Nanobody substitutions against a halobacterial deaminase

The target was a CMP/dCMP-type deaminase domain-containing protein from Halobacteria.

Target sequence: MELSATEREFVDEARGRIRDHARKRRAAGHVDKLYAFVRSETGTVYEGTPLETSMTQADCCAERHAIANMQHAETESTSLDTVLVAGPVPDADDRVTTPCGACRHAISQFSDDATVLCSNFVRRNDG

Starting nanobody, numbered sequentially along the chain: QVQLQESGGGLVQAGGSLRLSCAASGSFSSILITDWDRQAPGKQRELVATILLSGTTYYADSVKGRFTISRDNAKNTVYLQMNSLKPEDTAVYYCNALILLEDGGLYDYWGQGTQVTVSS

This is the structural model for those sequences.
């Protein structure tokens, strides 16, 4: 599978944001293990990191954090173009980082055909 | 501490081939995204190729069909096979990677670069 030029530009933007954020966080004594990025149909990129709590129902995935930032910042109709997830591989036998069920549902609410990029795969919806 | 080391550069005649290697060493969990960039004297650095952990790739138009990026996860090494080399490919080639460390952090690392010189 091959990235499009615009998908590659999105990956590059996301890497730059991870580099800048991780540098600041490390200086403050924190380590962030997972990043998510969404690009809206306007071309603007929004980032998210997980909110993790002692109660999983109160958690917020990085993807939903990024979507919430998009919804907050864009006052017009909000549609996703591309989602990127970068982070640890949760399956010992499969080195794939993919959106969880709640995040897949949230993504579908903001686009029928958004491309989901993970550090270890690209999925494109098509009709 | 993680280090990236490029190798395989050198002098080659136009039409020839070289294989660059980018070996990652140190303590880390996964190499998520690797780029090969190049910079010729007096020019801006440009992206040459990308490979994700999945094997998904990207190539700049100027190298598409001539260069192939690949990875060997067992050796923590990413390769750039460069065929049909042209004098315009003369540059210092750098690898860089987004790496997941064993402490869970995500960081970029850069190699020192390797010179490729293609004579006409």
């Amino acid at each position: 599978m091959e990235l499009s030029a615009t998908e590659r530009e999105f990956v590059d933007e996301a890497r730059g944001r991870i580099r800048d954020h991780a540098r600041k966080r490390r200086a403050a004594g924190h380590v962030d293990k997972l990043y998510a990025f969404v690009r809206s149909e306007t071309g603007t990129v929004y980032e998210g990191t997980p909110l993790e709590t002692s109660m999983t129902q109160a958690d917020c995935c990085a993807e939903r954090h990024a979507i919430a930032n998009m919804q907050h910042a864009e006052t017009e109709s909000t549609s996703l173009d591309t989602v990127l997830v970068a982070g640890p591989v949760p399956d010992a036998d499969d080195r794939v980082t993919t959106p969880c069920g709640a995040c897949r549902h949230a993504i579908s609410q903001f686009s029928d055909d958004a491309t989901v990029l993970c550090s270890n795969f690209v999925r494109r919806n098509d009709g | 501490q993680v280090q990236l080391q490029e190798s395989g550069g050198g002098l080659v005649q136009a039409g020839g081939s070289l294989r660059l290697s980018c070996a990652a060493s140190g303590s880390f969990s996964s190499i998520l995204i690797t780029d090969w960039d190049r910079q010729a004297p007096g020019k801006q650095r440009e992206l040459v190729a990308t490979i994700l952990l999945s094997g998904t790739t990207y190539y700049a138009d100027s190298v598409k069909g001539r260069f192939t990026i690949s990875r060997d996860n067992a050796k923590n090494t990413v390769y750039l096979q460069m065929n049909s080399l042209k004098p315009e490919d003369t540059a210092v080639y750098y690898c860089n990677a987004l790496i997941l460390l064993e402490d869970g952090g995500l960081y970029d690392y850069w190699g020192q670069g390797t010179q490729v010189t293609v004579s006409s």

All structures and binding effects here are model predictions, and experiments might show something different.

Trial 1 made T56P/Y107D in the starting nanobody. T56 in CDR2 had rested on the target's M1, E2, L3 and V122, and Y107 in CDR3 on its A22 and R26. Predicted affinity rose, and the variant became the current lead. P56 stayed against L3 and V122, D107 formed a salt bridge with target R23, and binder S54 gained hydrogen bonds to the target backbone at C118, S119 and F121. Proline may have steadied CDR2 while aspartate complemented an arginine-rich helix, but their effects were not separated.

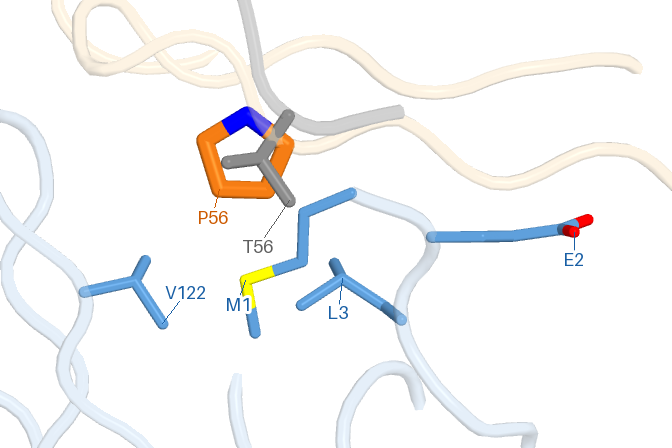
T56P beside target M1, E2, L3 and V122, with the old side chain gray, the new one orange and target residues blue. Dashes in these pictures mark polar contacts in a single prediction; the text goes by what most predictions agree on, which may be fewer bonds.

Trial 2 tested A97T/D107E in CDR3, where A97 grazed target R15 and D107 paired with target R23. The variant ranked worse than the current lead. T97 remained marginal, while E107 paired with R26 instead, and binder D108 lost its backbone hydrogen bond to R23. The longer acid may have pulled the loop out of position, though threonine could also have contributed.

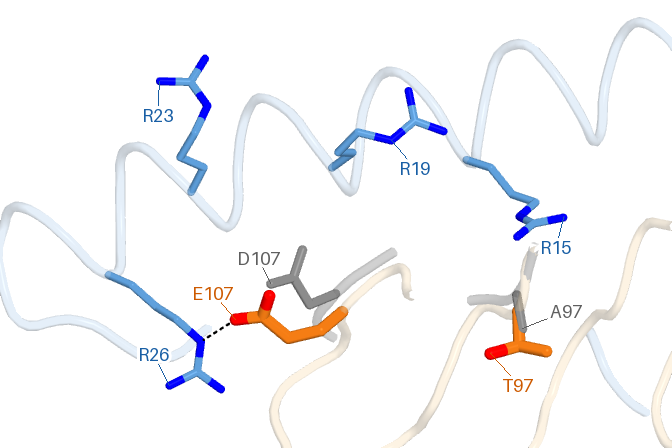
D107E and A97T with target R15, R19, R23 and R26.

Trial 3 introduced Y58D/Y59L in CDR2. Y58 lay across the target's L3, S4, A5 and R8, whereas Y59 only brushed its E2. Predicted affinity fell sharply. No reliable pose emerged, so the new contacts were unknown. Losing the broad ring of Y58 seemed the likelier cause, since its neighbor contributed so little contact.

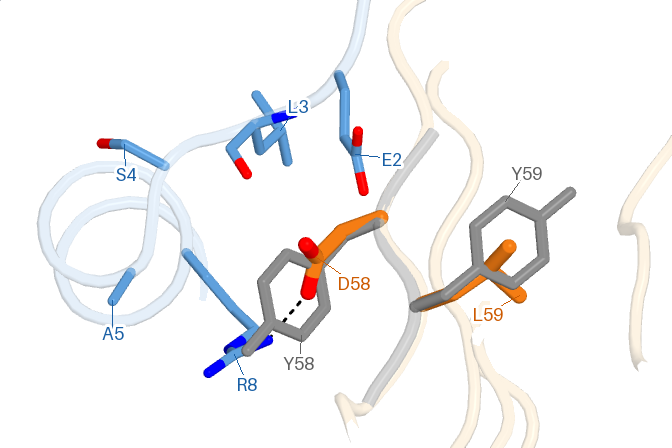
Y58D and Y59L near target E2, L3, S4, A5 and R8.

Trial 4 combined D35M/S54I. D35 in CDR1 formed salt bridges with target R8 and R15, close to the like-charged D12. S54 in CDR2 hydrogen-bonded to the target backbone at C118, S119 and F121. The pair was predicted to destabilize the complex greatly. M35 lay against D12 and R15, I54 against N120, F121 and V122, and binder T50 lost its hold on R8. Both sites had traded polar bonds for nonpolar contact, and either loss could have been costly.

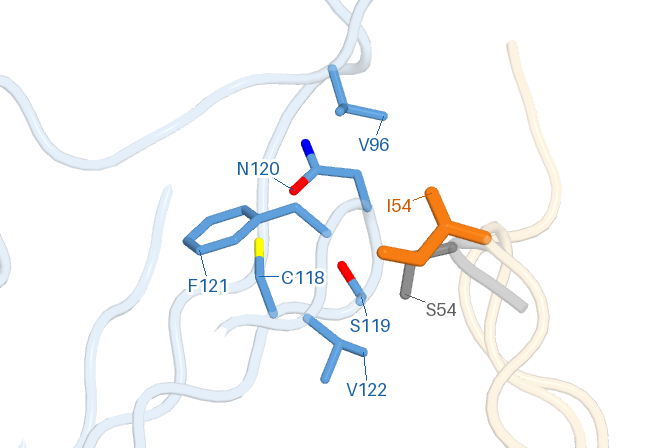
S54I among target V96, C118, S119, N120, F121 and V122.

Trial 5 paired S54N, again at the backbone-binding serine, with L101F, at a CDR3 leucine that scarcely reached target R26. This design ranked far worse. N54 bonded to the target backbone at N120 in place of the serine's partners, and F101 found no lasting contact. Asparagine was polar but perhaps too bulky to reproduce the serine's geometry.

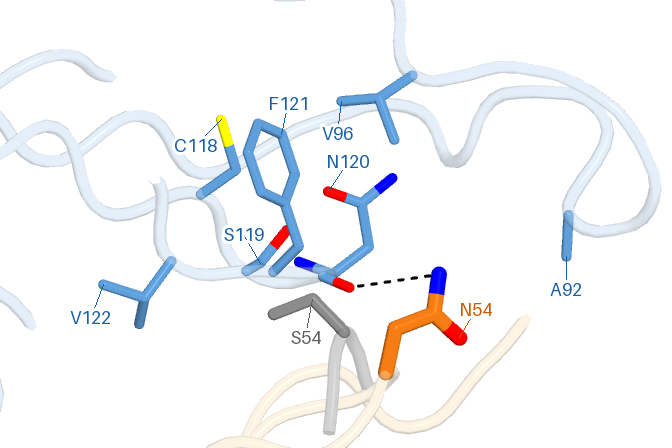
S54N with the target segment C118 to V122 and nearby A92 and V96.

In trial 6, S54N came with P56N, replacing the CDR2 proline that sat on target L3 and V122. There was a large fall in predicted affinity. N54 bonded to the backbone of target N120 and F121, and N56 touched M1, L3 and V122. Removing proline may have loosened the loop, but a similar result with a different partner substitution cast suspicion on S54N.

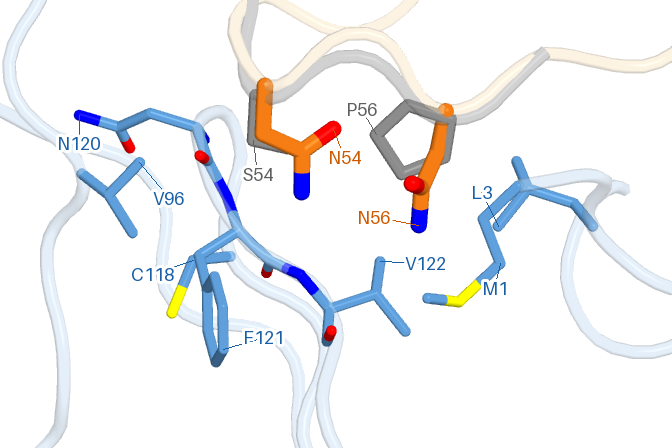
S54N and P56N with target M1, L3, C118, N120, F121 and V122.

Trial 7 made L98Y/D107K in CDR3. L98 was tucked against target R15 and I18, and D107 was salt-bridged to target R23. Predicted affinity fell steeply, and the nanobody could not be placed with confidence. Lysine would have brought positive charge to an already positive helix, and tyrosine might have fitted poorly at the leucine's site. Either was a plausible cause.

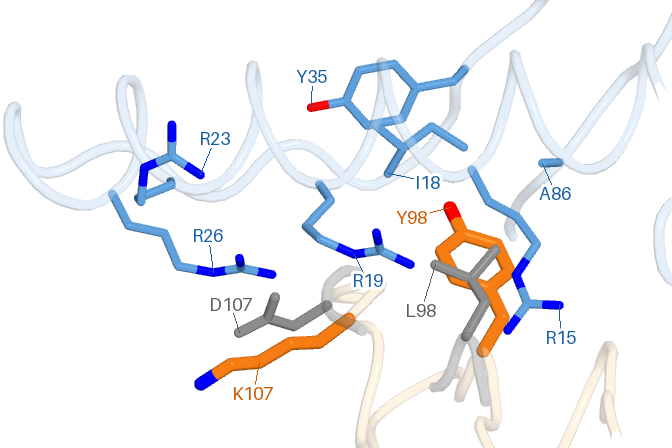
L98Y and D107K with target R15, I18, R19, R23, R26 and Y35.

Trial 8 tried Y58Q/G104D, changing the CDR2 tyrosine over target L3, S4, A5 and R8 and a CDR3 glycine at the fringe of target V31, D32 and K33. The substitutions were predicted to destabilize the complex. Q58 kept L3 and R8 but no longer covered S4 or A5. D104 gained a backbone hydrogen bond to target R26, while binder D108 lost its own to R23. Glutamine probably could not replace the flat surface of the ring, although the shifts in CDR3 may also have mattered.

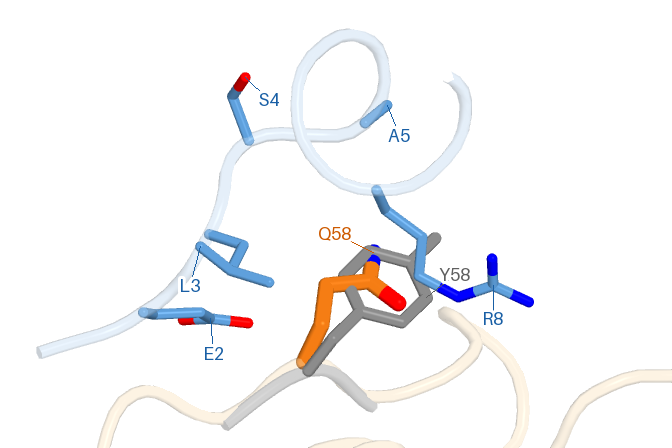
Y58Q beside target E2, L3, S4, A5 and R8.

Trial 9 used L98F/G104R, at the CDR3 leucine on target R15 and I18 and the same peripheral glycine. Predicted affinity was essentially unchanged, and the current lead was kept. F98 held the leucine's contacts, and R104 made a backbone hydrogen bond to target R26 despite their like charges. Binder E102 gained a salt bridge with target K33, while binder I33 and L47 lost touch with target V11 and R8, respectively. Gains and losses may have cancelled, but a ring evidently could fit at position 98.

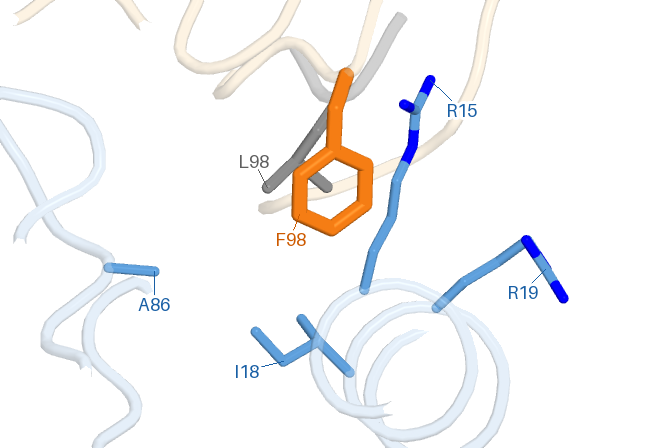
L98F with target R15, I18, R19 and A86.

Trial 10 introduced I33D/N96A. I33 in CDR1 leaned on target V11 and R15, and N96 in CDR3 hydrogen-bonded to R15. The result ranked worse. D33 bonded to target S119, with which binder S54 lost a hydrogen bond, and A96 bonded to R15 through backbone. Binder L52 picked up target L3 and V11. These gains apparently did not make up for the isoleucine's hydrophobic contact, the asparagine's side chain, or both.

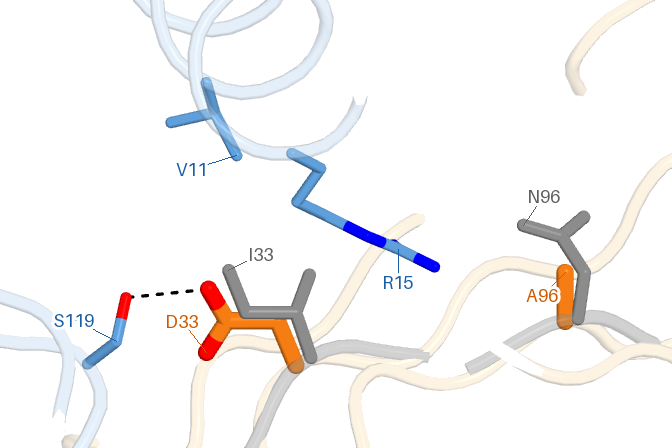
I33D and N96A with target V11, R15 and S119.

Trial 11 was Y58K/D103N, altering the CDR2 tyrosine on the target's N-terminal stretch and a CDR3 aspartate that touched target V31. A severe destabilization of the complex was predicted, with no trustworthy pose. Lysine would have removed the ring and placed positive charge near target R8, which made it the more likely culprit, though it was not tested alone.

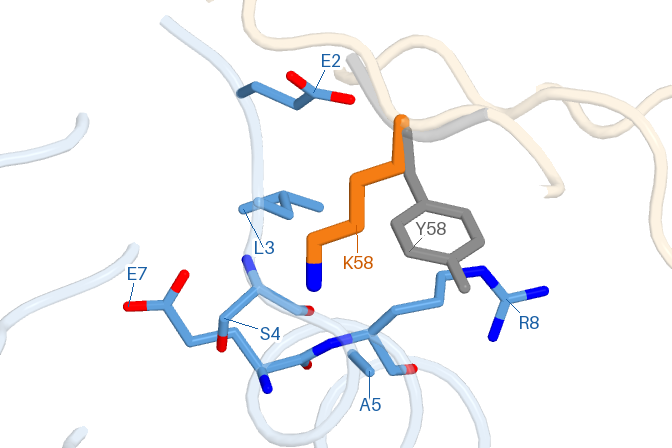
Y58K laid onto the current lead's pose, near target L3, S4, A5, E7 and R8.

Trial 12 changed CDR3 with G105K/D108E. G105 lightly touched target R26, V31 and D32. D108 formed salt bridges with target R15 and R19 and a backbone hydrogen bond to R23. Predicted affinity fell a long way. E108 kept the salt bridges but not the bond to R23, and K105 pressed against the like-charged R26. Binder D103 and D107 also lost packing contacts. Crowding or repulsion from the lysine may have displaced the loop, though the longer acid could have shared the blame.

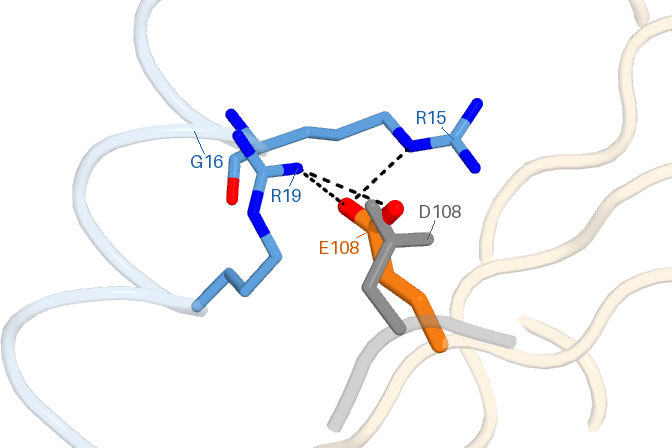
D108E beside target R15, G16 and R19.

Trial 13 brought together S54R/L98Y, replacing the CDR2 serine bonded to the backbone around target S119 and the CDR3 leucine on target R15 and I18. It ranked far worse and gave no dependable pose. Arginine was probably too large for the serine's site. Tyrosine at 98 had now twice accompanied such a result where phenylalanine had not, so its hydroxyl was also suspect.

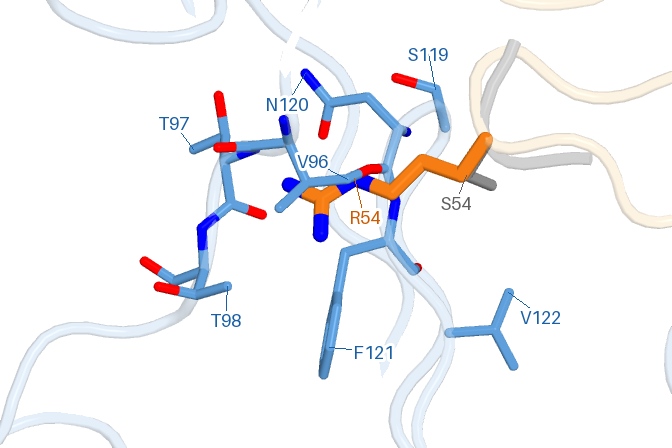
S54R laid onto the current lead's pose, among target V96, T97, T98 and S119 to V122.

Trial 14 made L53V/L106F. L53 in CDR2 had a main-chain hydrogen bond with target S119 and touched N120, while L106 in CDR3 sat on target I18, Y35 and A86. The pair was predicted to stabilize the complex, and this design became the current lead. F106 kept the leucine's partners and extended to target D32, K33 and L34, and both it and binder G104 made backbone hydrogen bonds to target R26. V53 rested on target V89 and S119, and binder L52 reached target V11, although positions 53 and 54 lost their hydrogen bonds to S119. The ring probably filled its partly hydrophobic site more fully, but valine's share was not isolated.

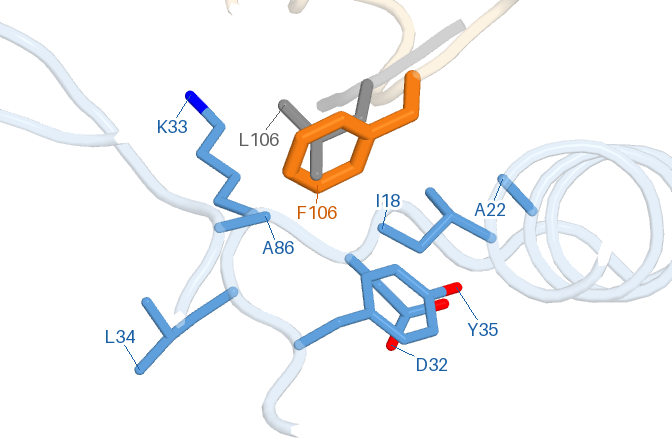
L106F with target I18, A22, D32, K33, L34, Y35 and A86.

Trial 15 tested Y59K/E102D, at a CDR2 residue just reaching target E2 and a CDR3 residue just reaching target K33. It ranked level with the current lead, which was retained. Both new residues stayed peripheral, which likely explained the tolerance. Binder V53 also formed a main-chain bond with target S119, without evident benefit.

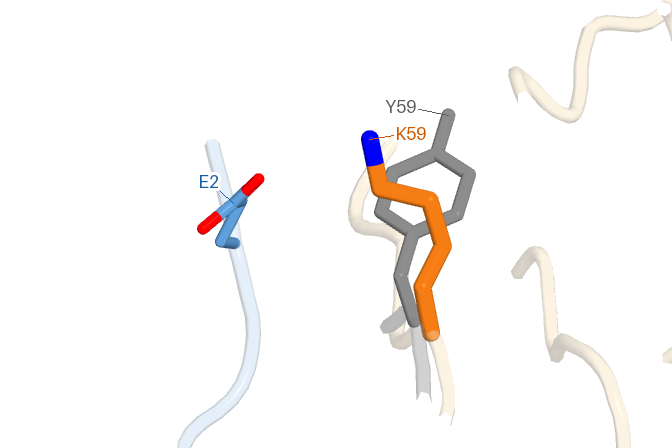
Y59K near target E2.

Trial 16 applied T57P/Y58N to CDR2. The backbone of T57 hydrogen-bonded to that of target M1 and L3, and Y58 covered target L3, S4, A5 and R8. Predicted affinity fell drastically, and the pose was left uncertain. Proline has no backbone NH and may have broken the strand-like pairing, while asparagine removed the ring beside it.

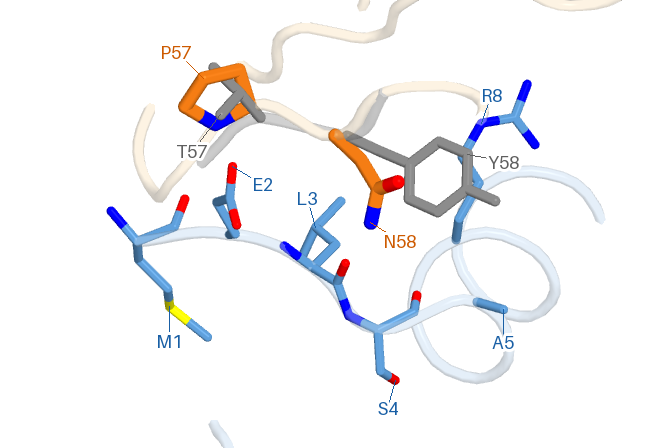
Y58N and T57P laid onto the current lead's pose, along target M1 to A5 and R8.

Trial 17 made D103E/D108I in CDR3, where D103 now only skimmed target V31 and D108 formed salt bridges with target R15 and R19. Predicted affinity held about steady, so the current lead stayed. E103 remained at the edge, and I108 lay against both arginines. Binder G105 gained a main-chain bond with target D32, as G104 lost its bond to target R26. Packing along the arginine side chains may have compensated for the missing charge.

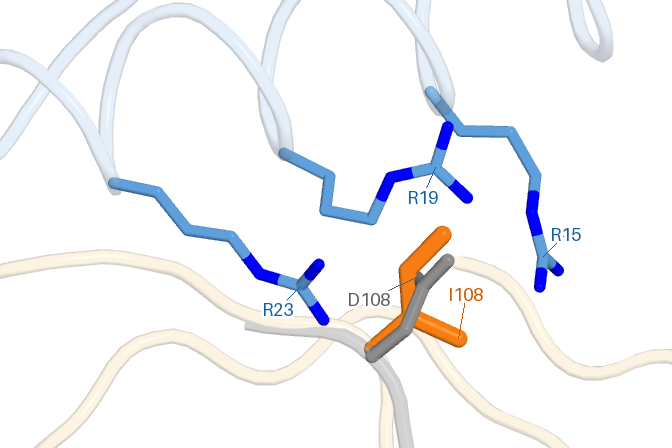
D108I with target R15, R19 and R23.

Trial 18 combined Y58D/F106L. In CDR2, Y58 covered target L3, S4, A5 and R8, and in CDR3, F106 contacted target I18, R26, D32 to Y35 and A86. The variant ranked far worse. D58 formed a salt bridge with R8 but lost S4 and A5, while L106 held only I18 and Y35. Binder G104 and D107 also lost bonds to R26. The new charge pair apparently could not offset the removal of both rings.

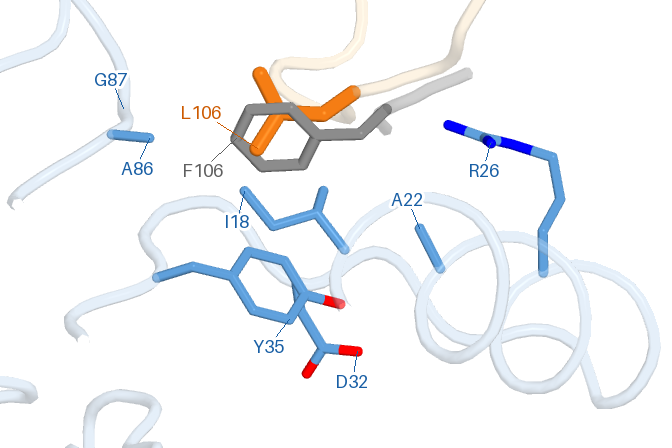
F106L with target I18, A22, R26, D32, Y35, A86 and G87.

The best design overall came from trial 14 and carried L53V/T56P/L106F/Y107D. It ranked far better than the starting nanobody, and its interface was predicted with moderate confidence.

Final sequence: QVQLQESGGGLVQAGGSLRLSCAASGSFSSILITDWDRQAPGKQRELVATILVSGPTYYADSVKGRFTISRDNAKNTVYLQMNSLKPEDTAVYYCNALILLEDGGFDDYWGQGTQVTVSS

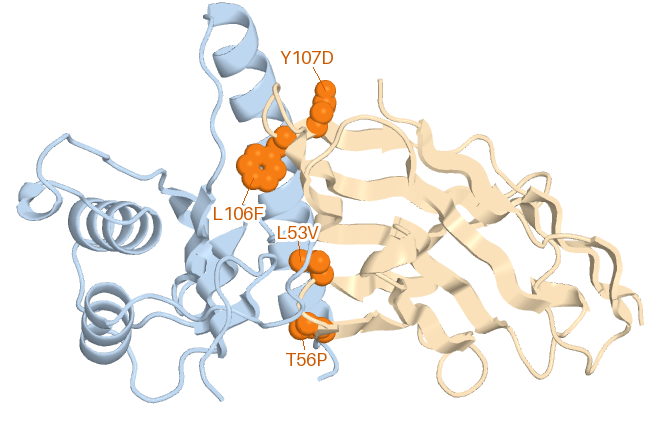
The final complex, with the target pale blue, the binder pale orange and side chains that differ from the start as orange spheres.

The predictions favored a binder with a broad aromatic side chain at 58, covering target L3, S4, A5 and R8, and a residue at 57 able to pair with the target's N-terminal backbone. Position 54 appeared to need a small polar residue, with serine bonding to the backbone of target C118. Phenylalanine at 106 suited the site around target I18, Y35 and A86, and leucine or phenylalanine at 98 suited R15 and I18. Proline at 56 and valine at 53 belonged to the favored combinations, though neither was tested alone.

Along the target's arginine-rich helix, the predictions favored keeping binder D35 against R8 and R15 and D107 against R23 and R26, together with binder I33 on V11 and N96 on R15. The charge at binder 108 appeared dispensable, and binder positions 59, 102 and 103 tolerated some change. The substitutions to avoid, all inferred from paired trials, were polar or charged replacements for Y58, larger residues at 54, proline at 57, tyrosine at 98, lysine at 105 or 107, and lengthening D107 or D108 to glutamate.